# Working through a minibinder for ribosomal protein bL21

The target is bL21, a protein of the large subunit of the bacterial ribosome. The site considered here consists of several strands and their adjoining loops.

Target sequence: MYAVVKTGGKQYKVAAGEKLKVEQIPADVGAEITLDQVLAVGAGDQLKVGAPLVSGAAVKATVISHGRHDKVKIFKMRRRKHYQKHQGHRQNYTELRIDSIVA

Starting minibinder, 78 residues: QNYKININLGKGASQEFRYMYLEMAVLVMHGGNDGSLSKREWREARAYLRDKLRTMRLSSDQRNSINKLIAVIERMLQ

The two are predicted to dock like this:
Amino acid sequence: MYAVVKTGGKQYKVAAGEKLKVEQIPADVGAEITLDQVLAVGAGDQLKVGAPLVSGAAVKATVISHGRHDKVKIFKMRRRKHYQKHQGHRQNYTELRIDSIVA
Amino acid sequence: QNYKININLGKGASQEFRYMYLEMAVLVMHGGNDGSLSKREWREARAYLRDKLRTMRLSSDQRNSINKLIAVIERMLQ
Repeated sequence: MYAVVKTGGKQYKVAAGEKLKVEQIPADVGAEITLDQVLAVGAGDQLKVGAPLVSGAAVKATVISHGRHDKVKIFKMRRRKHYQKHQGHRQNYTELRIDSIVA
Repeated sequence: QNYKININLGKGASQEFRYMYLEMAVLVMHGGNDGSLSKREWREARAYLRDKLRTMRLSSDQRNSINKLIAVIERMLQ
């Protein structure tokens, strides 16, 4: 079973037992949180796609840590001139362990 | 208002089809990680799905599901 969740304006495909880094969530390390913006759930031969959300679906996760990414260089087609410089702004993240998917 | 589309992919649908369809359905219905798609990105998604209709071995339900996504894309390109 897997789900696609939206948090911090970004989408993540998740399954139970996975770890991932997401946009910062204001929760303490060790806290159990619920991600309820579920865009899709897949299990076996069934796929539920929300319009906009899959009602009754949620992802339970535990906060492992908080941190901050280093800056990354971004290369896009419309920016063919390479503006390879570090910006002074870092992205904050929260690392989660996915405990379960309720669907 | 929340609404969901239940899709039965059928017994024996390939893992490749299931992941491709999931990724495309989320992209089309909800946009990408950085927000809504540009017209170029909509055209690219449509071309990708049309290519899958030509090249993948698909059941009629799977074809119908892909065509539903193409119809959404075509509405966005109007």

All structures and outcomes below are computed predictions, untested by experiment. Each design is compared with the parent sequence, meaning the best one so far.

## Design 1: Y19Q

Problem: Binder Y19, in the first helix, has no assignable contacts because the starting design cannot be placed reliably. What does glutamine do here?

Solution: The edit is computed to be favorable and is kept. Q19 hydrogen-bonds to target K13, suggesting that a flexible amide suits this lysine better than a bulky ring does.

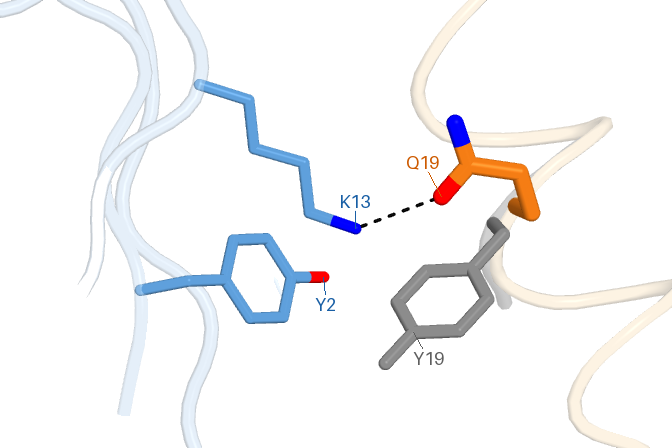
Y19Q beside target Y2 and K13, with the old side chain gray, the new one orange and target residues blue. Here and below, any dashes link polar atoms that lie close in one sampled model; the discussion ignores those that don't recur across predictions.

## Design 2: I5F

Problem: In the binder's first strand, I5 makes a backbone hydrogen bond with target V49. Does phenylalanine change anything?

Solution: The computed effect is neutral, so I5 stays. F5 retains the bond and rests against V49, while binder K11 gains a backbone hydrogen bond to target D45. Extra contacts need not improve a design.

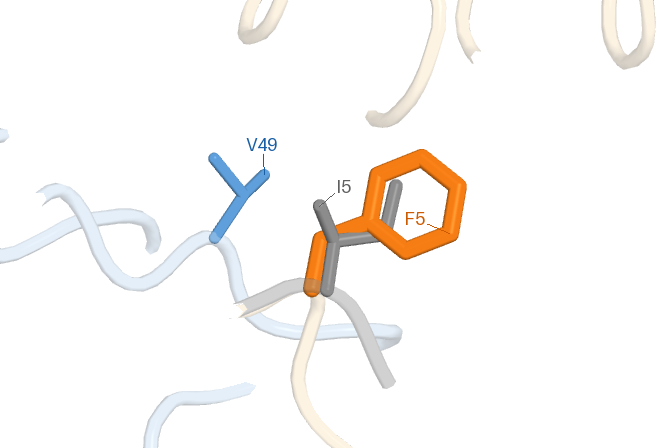
I5F beside target V49.

## Design 3: L9T+G10D

Problem: In a binder loop, L9 pairs backbones with target D45 and contacts D45 and L47, while G10 grazes D45. How do threonine and aspartate fare?

Solution: The pair is computed to be strongly unfavorable and is dropped. No reliable placement remains. Lost hydrophobic contact, reduced loop flexibility or repulsion from target D45 could each contribute.

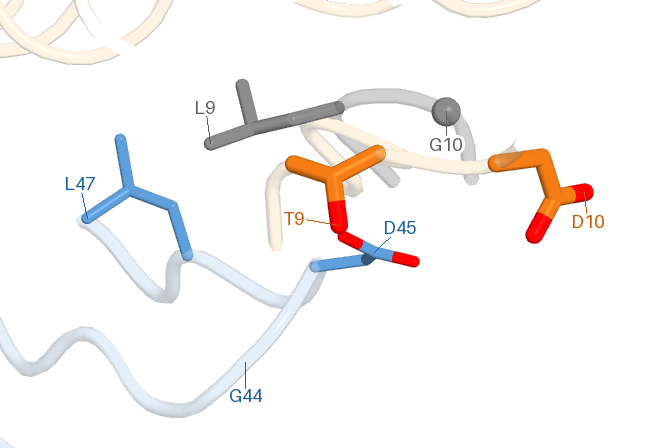
L9T+G10D overlaid on the parent's pose, with target G44, D45 and L47.

## Design 4: N8V

Problem: Binder strand residue N8 lightly touches target D45 and Q46. What happens with valine?

Solution: Valine is computed to be unfavorable, and N8 remains. V8 brushes only D45. A polar amide probably suits these polar neighbors better than a branched hydrocarbon does.

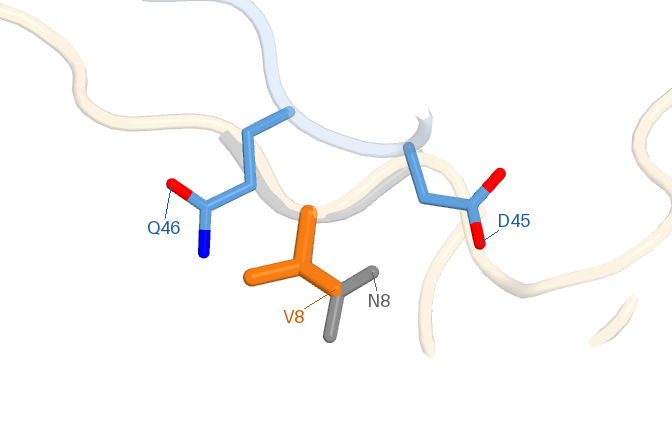
N8V near target D45 and Q46.

## Design 5: M29L

Problem: M29, on the binder's helix, lies against target V49. How does leucine compare?

Solution: This exchange is computed to be unfavorable, so methionine stays. The binder's position becomes uncertain. Both residues are hydrophobic, but methionine's longer, unbranched chain may fit this surface more easily.

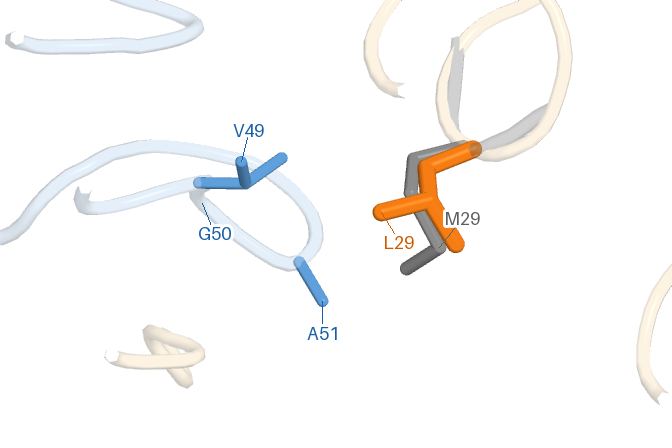
M29L with target V49, G50 and A51.

## Design 6: H30Q

Problem: Binder helix residue H30 contacts target L39, G50 and P52 and hydrogen-bonds to their backbones. What follows from substituting glutamine?

Solution: Glutamine is computed to be favorable and enters the parent sequence. Q30 keeps only the packing against L39, while binder N33 gains contact with target P52. The helix may settle differently, but the contacts alone do not explain the gain.

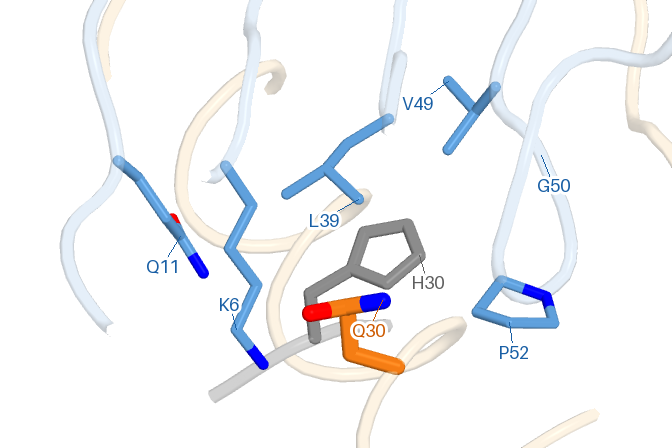
H30Q among target K6, Q11, L39, V49, G50 and P52.

## Design 7: K4E

Problem: K4, on the binder's strand, sits near target K48, which is also positive. What does reversing its charge do?

Solution: The reversal is computed to be favorable and carries forward. E4 makes only glancing contacts with target K48, V49, G50, V54 and S55, so relief of charge repulsion is the likely benefit.

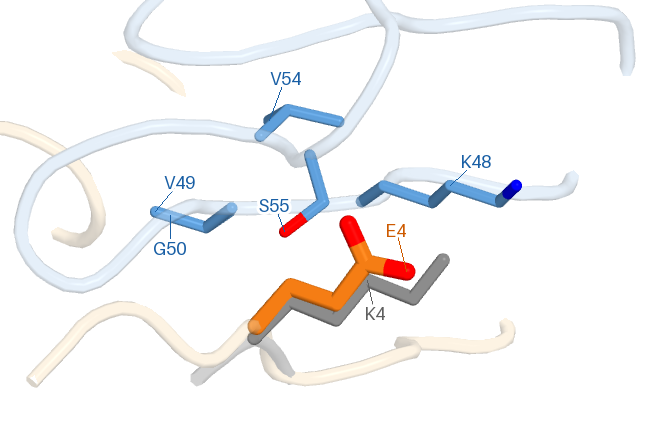
K4E with target K48, V49, G50, V54 and S55.

## Design 8: K11N+A25S

Problem: Binder loop residue K11 skims target D45, and helix residue A25 rests on target V49. How do asparagine and serine perform together?

Solution: Together they are computed to be unfavorable, and neither is kept. N11 makes a backbone hydrogen bond to D45, S25 still meets V49, and binder L9 gains contact with target L47. The cost might come from removing a positive charge near aspartate or from placing a hydroxyl against valine.

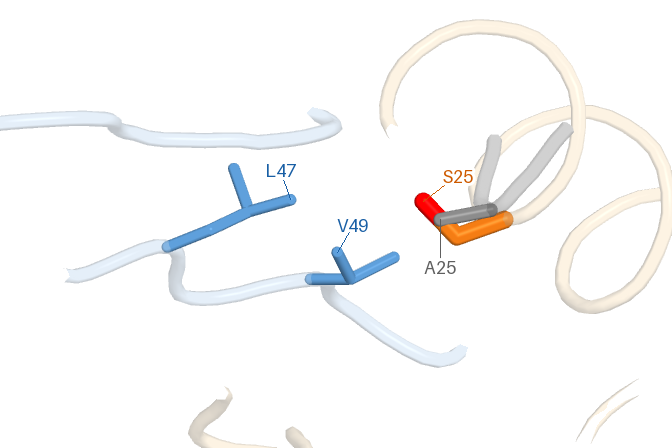
A25S beside target L47 and V49.

## Design 9: I7L

Problem: Binder strand residue I7 pairs backbones with target L47 and packs against it. What happens with its isomer, leucine?

Solution: In this parent sequence, the edit is computed to be strongly unfavorable and is set aside. The complex can no longer be modelled confidently. Moving the side chain's branch may disturb packing in these particular surroundings.

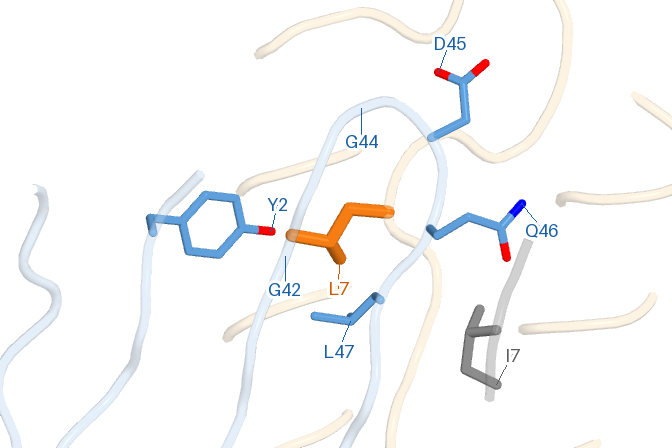
I7L overlaid on the parent's pose, with target Y2, G42, G44, D45, Q46 and L47.

## Design 10: G10S

Problem: G10, in the binder's loop, has only faint contact with target D45. Does serine make a difference?

Solution: Serine is computed to be strongly unfavorable, so glycine remains. S10 touches D45 just as faintly, leaving the result unexplained by contacts. The loop may need a backbone shape that glycine adopts most easily.

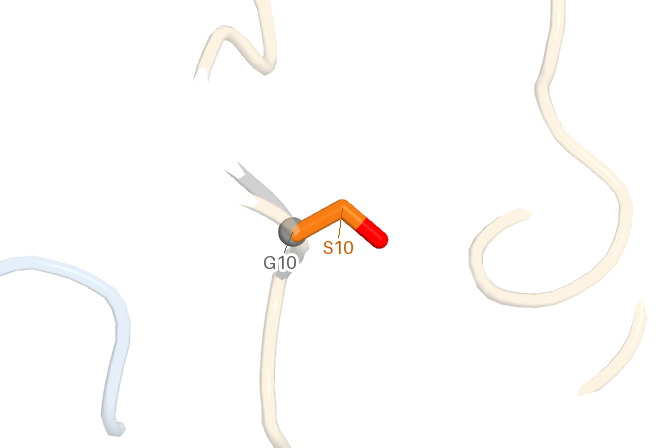
G10S, with no target residue near enough to draw.

## Design 11: Y21M

Problem: Binder helix residue Y21 leans on target L47. What is the effect of methionine?

Solution: The change is computed to be favorable and is adopted. M21 hardly reaches L47, but binder L9 now packs there, and binder Q30 gains a hydrogen bond to the backbone of target G50. Removing the ring may let other residues sit better.

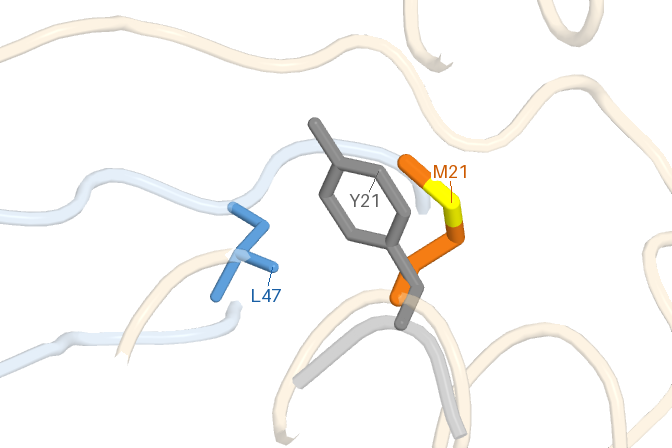
Y21M beside target L47.

## Design 12: M29S+Q30Y

Problem: On the binder's helix, M29 covers target V49, G50 and A51, while Q30 contacts target L39 and hydrogen-bonds to the G50 and P52 backbones. What do serine and tyrosine bring?

Solution: The combination is computed to be strongly unfavorable and is discarded. S29 takes over those hydrogen bonds, Y30 meets target K6, Q11 and L39, and binder V26 reaches target V4. However, binder N6 loses target K48, and binder N33 loses target A51. Missing methionine packing or tyrosine's bulk could be responsible.

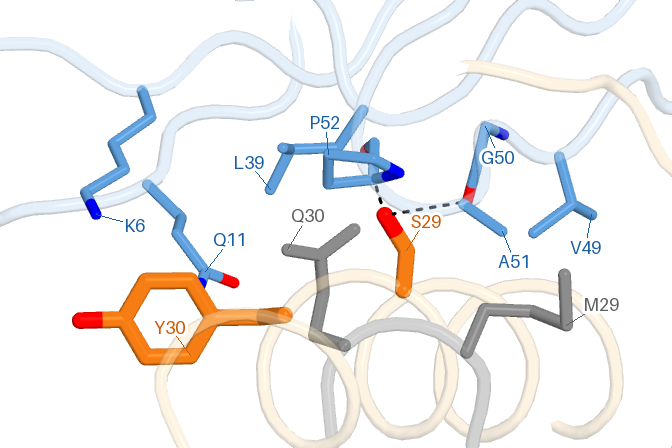
M29S+Q30Y among target K6, Q11, L39, V49, G50, A51 and P52.

## Design 13: N6W

Problem: Binder strand residue N6 lies against target K48. How does the much larger tryptophan compare?

Solution: It is computed to be roughly equivalent, and N6 stays. W6 touches target Q46 as well as K48, but these flexible polar side chains probably offer a large ring little reward.

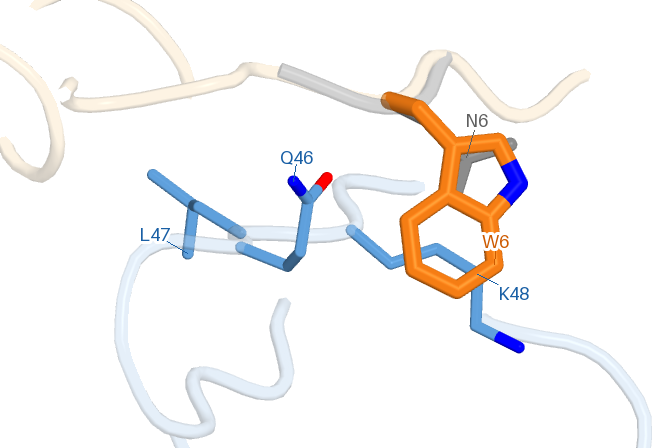
N6W with target Q46, L47 and K48.

## Design 14: I7L+N33A

Problem: Binder I7 packs and pairs backbones with target L47, while helix residue N33 contacts target A51 and P52. What happens when leucine and alanine arrive together?

Solution: This pair is computed to be favorable, and both edits are kept. L7 and A33 preserve those contacts, although binder L9 stops packing against target D45. Alanine may suit the helix and its nonpolar neighbors. Yet Y21M has also entered since design 9, so leucine's different showing cannot be credited to N33A alone.

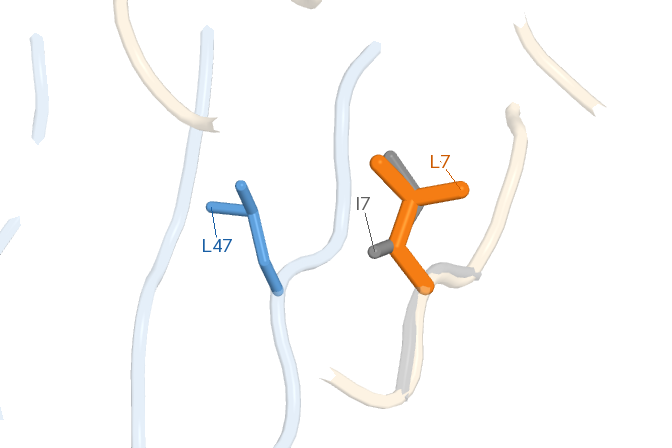
I7L beside target L47.

## Design 15: V28I

Problem: Binder helix residue V28 has no consistent contact with the target. What does isoleucine do?

Solution: The computed result is essentially unchanged, so V28 remains. I28 also lacks a lasting contact, which probably explains why the extra carbon matters little.

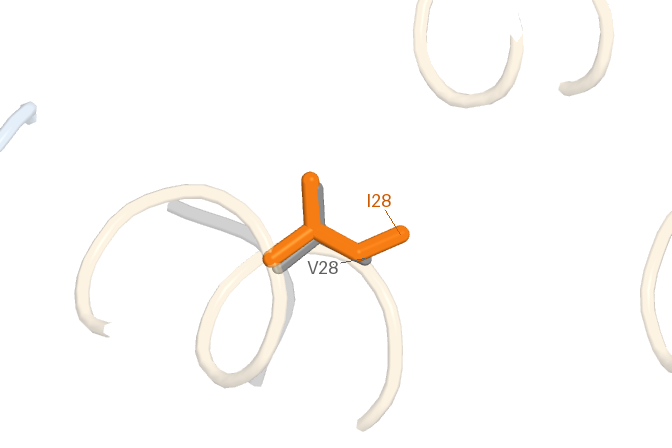
V28I, with no target residue near enough to draw.

## Design 16: A25G

Problem: A25, on the binder's helix, sits against target V49. What follows from removing its methyl group?

Solution: Removal is computed to be about neutral, and A25 is retained. G25 only grazes V49, and binder M29 loses contact with target G50. These contacts apparently contribute little.

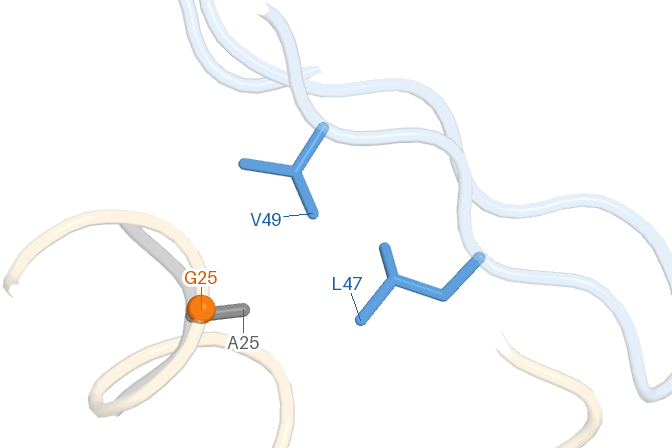
A25G near target L47 and V49.

## The final design

The best overall is design 14, carrying K4E+I7L+Y19Q+Y21M+H30Q+N33A. It is computed to be far more favorable than the start, with a confidently predicted interface.

Final sequence: QNYEINLNLGKGASQEFRQMMLEMAVLVMQGGADGSLSKREWREARAYLRDKLRTMRLSSDQRNSINKLIAVIERMLQ

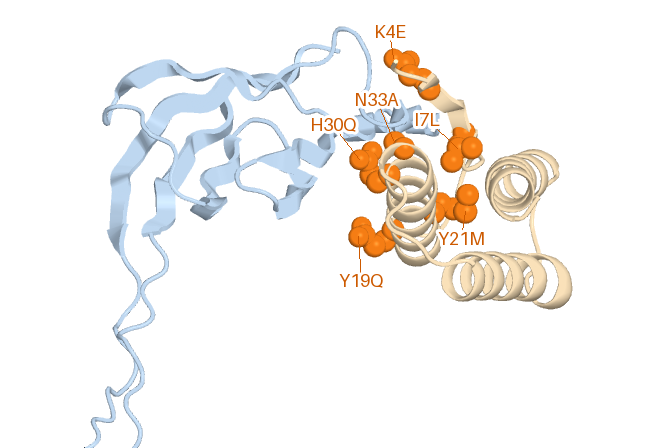
The final complex, with the target pale blue, the binder pale orange and side chains that differ from the start as orange spheres.

## What this target wants from a binder

The predictions favor a strand and adjoining loop that pair with the target's backbone: binder Y3, I5, L7 and L9 bond to target A51, V49, L47 and D45, respectively. Along this stretch, they prefer glutamate over lysine at binder position 4, polar asparagine at 8 and glycine at 10. Position 7 takes a branched hydrophobic residue whose fit depends on the remaining sequence.

On the helix, the favored binder sets hydrophobic L22 against target Y2, V4, K13 and L47, flexible M29 across target V49 to A51, and small A33 against target A51 and P52. Its glutamines supply hydrogen bonds, Q19 to target K13 and Q30 to the target backbone at G50 and P52. Methionine is preferred over tyrosine at binder position 21.

The predictions argue against G10S, N8V and M29L, and against the pairs L9T+G10D, K11N+A25S and M29S+Q30Y. The larger side chains tried at binder positions 5, 6 and 28 bring no computed advantage.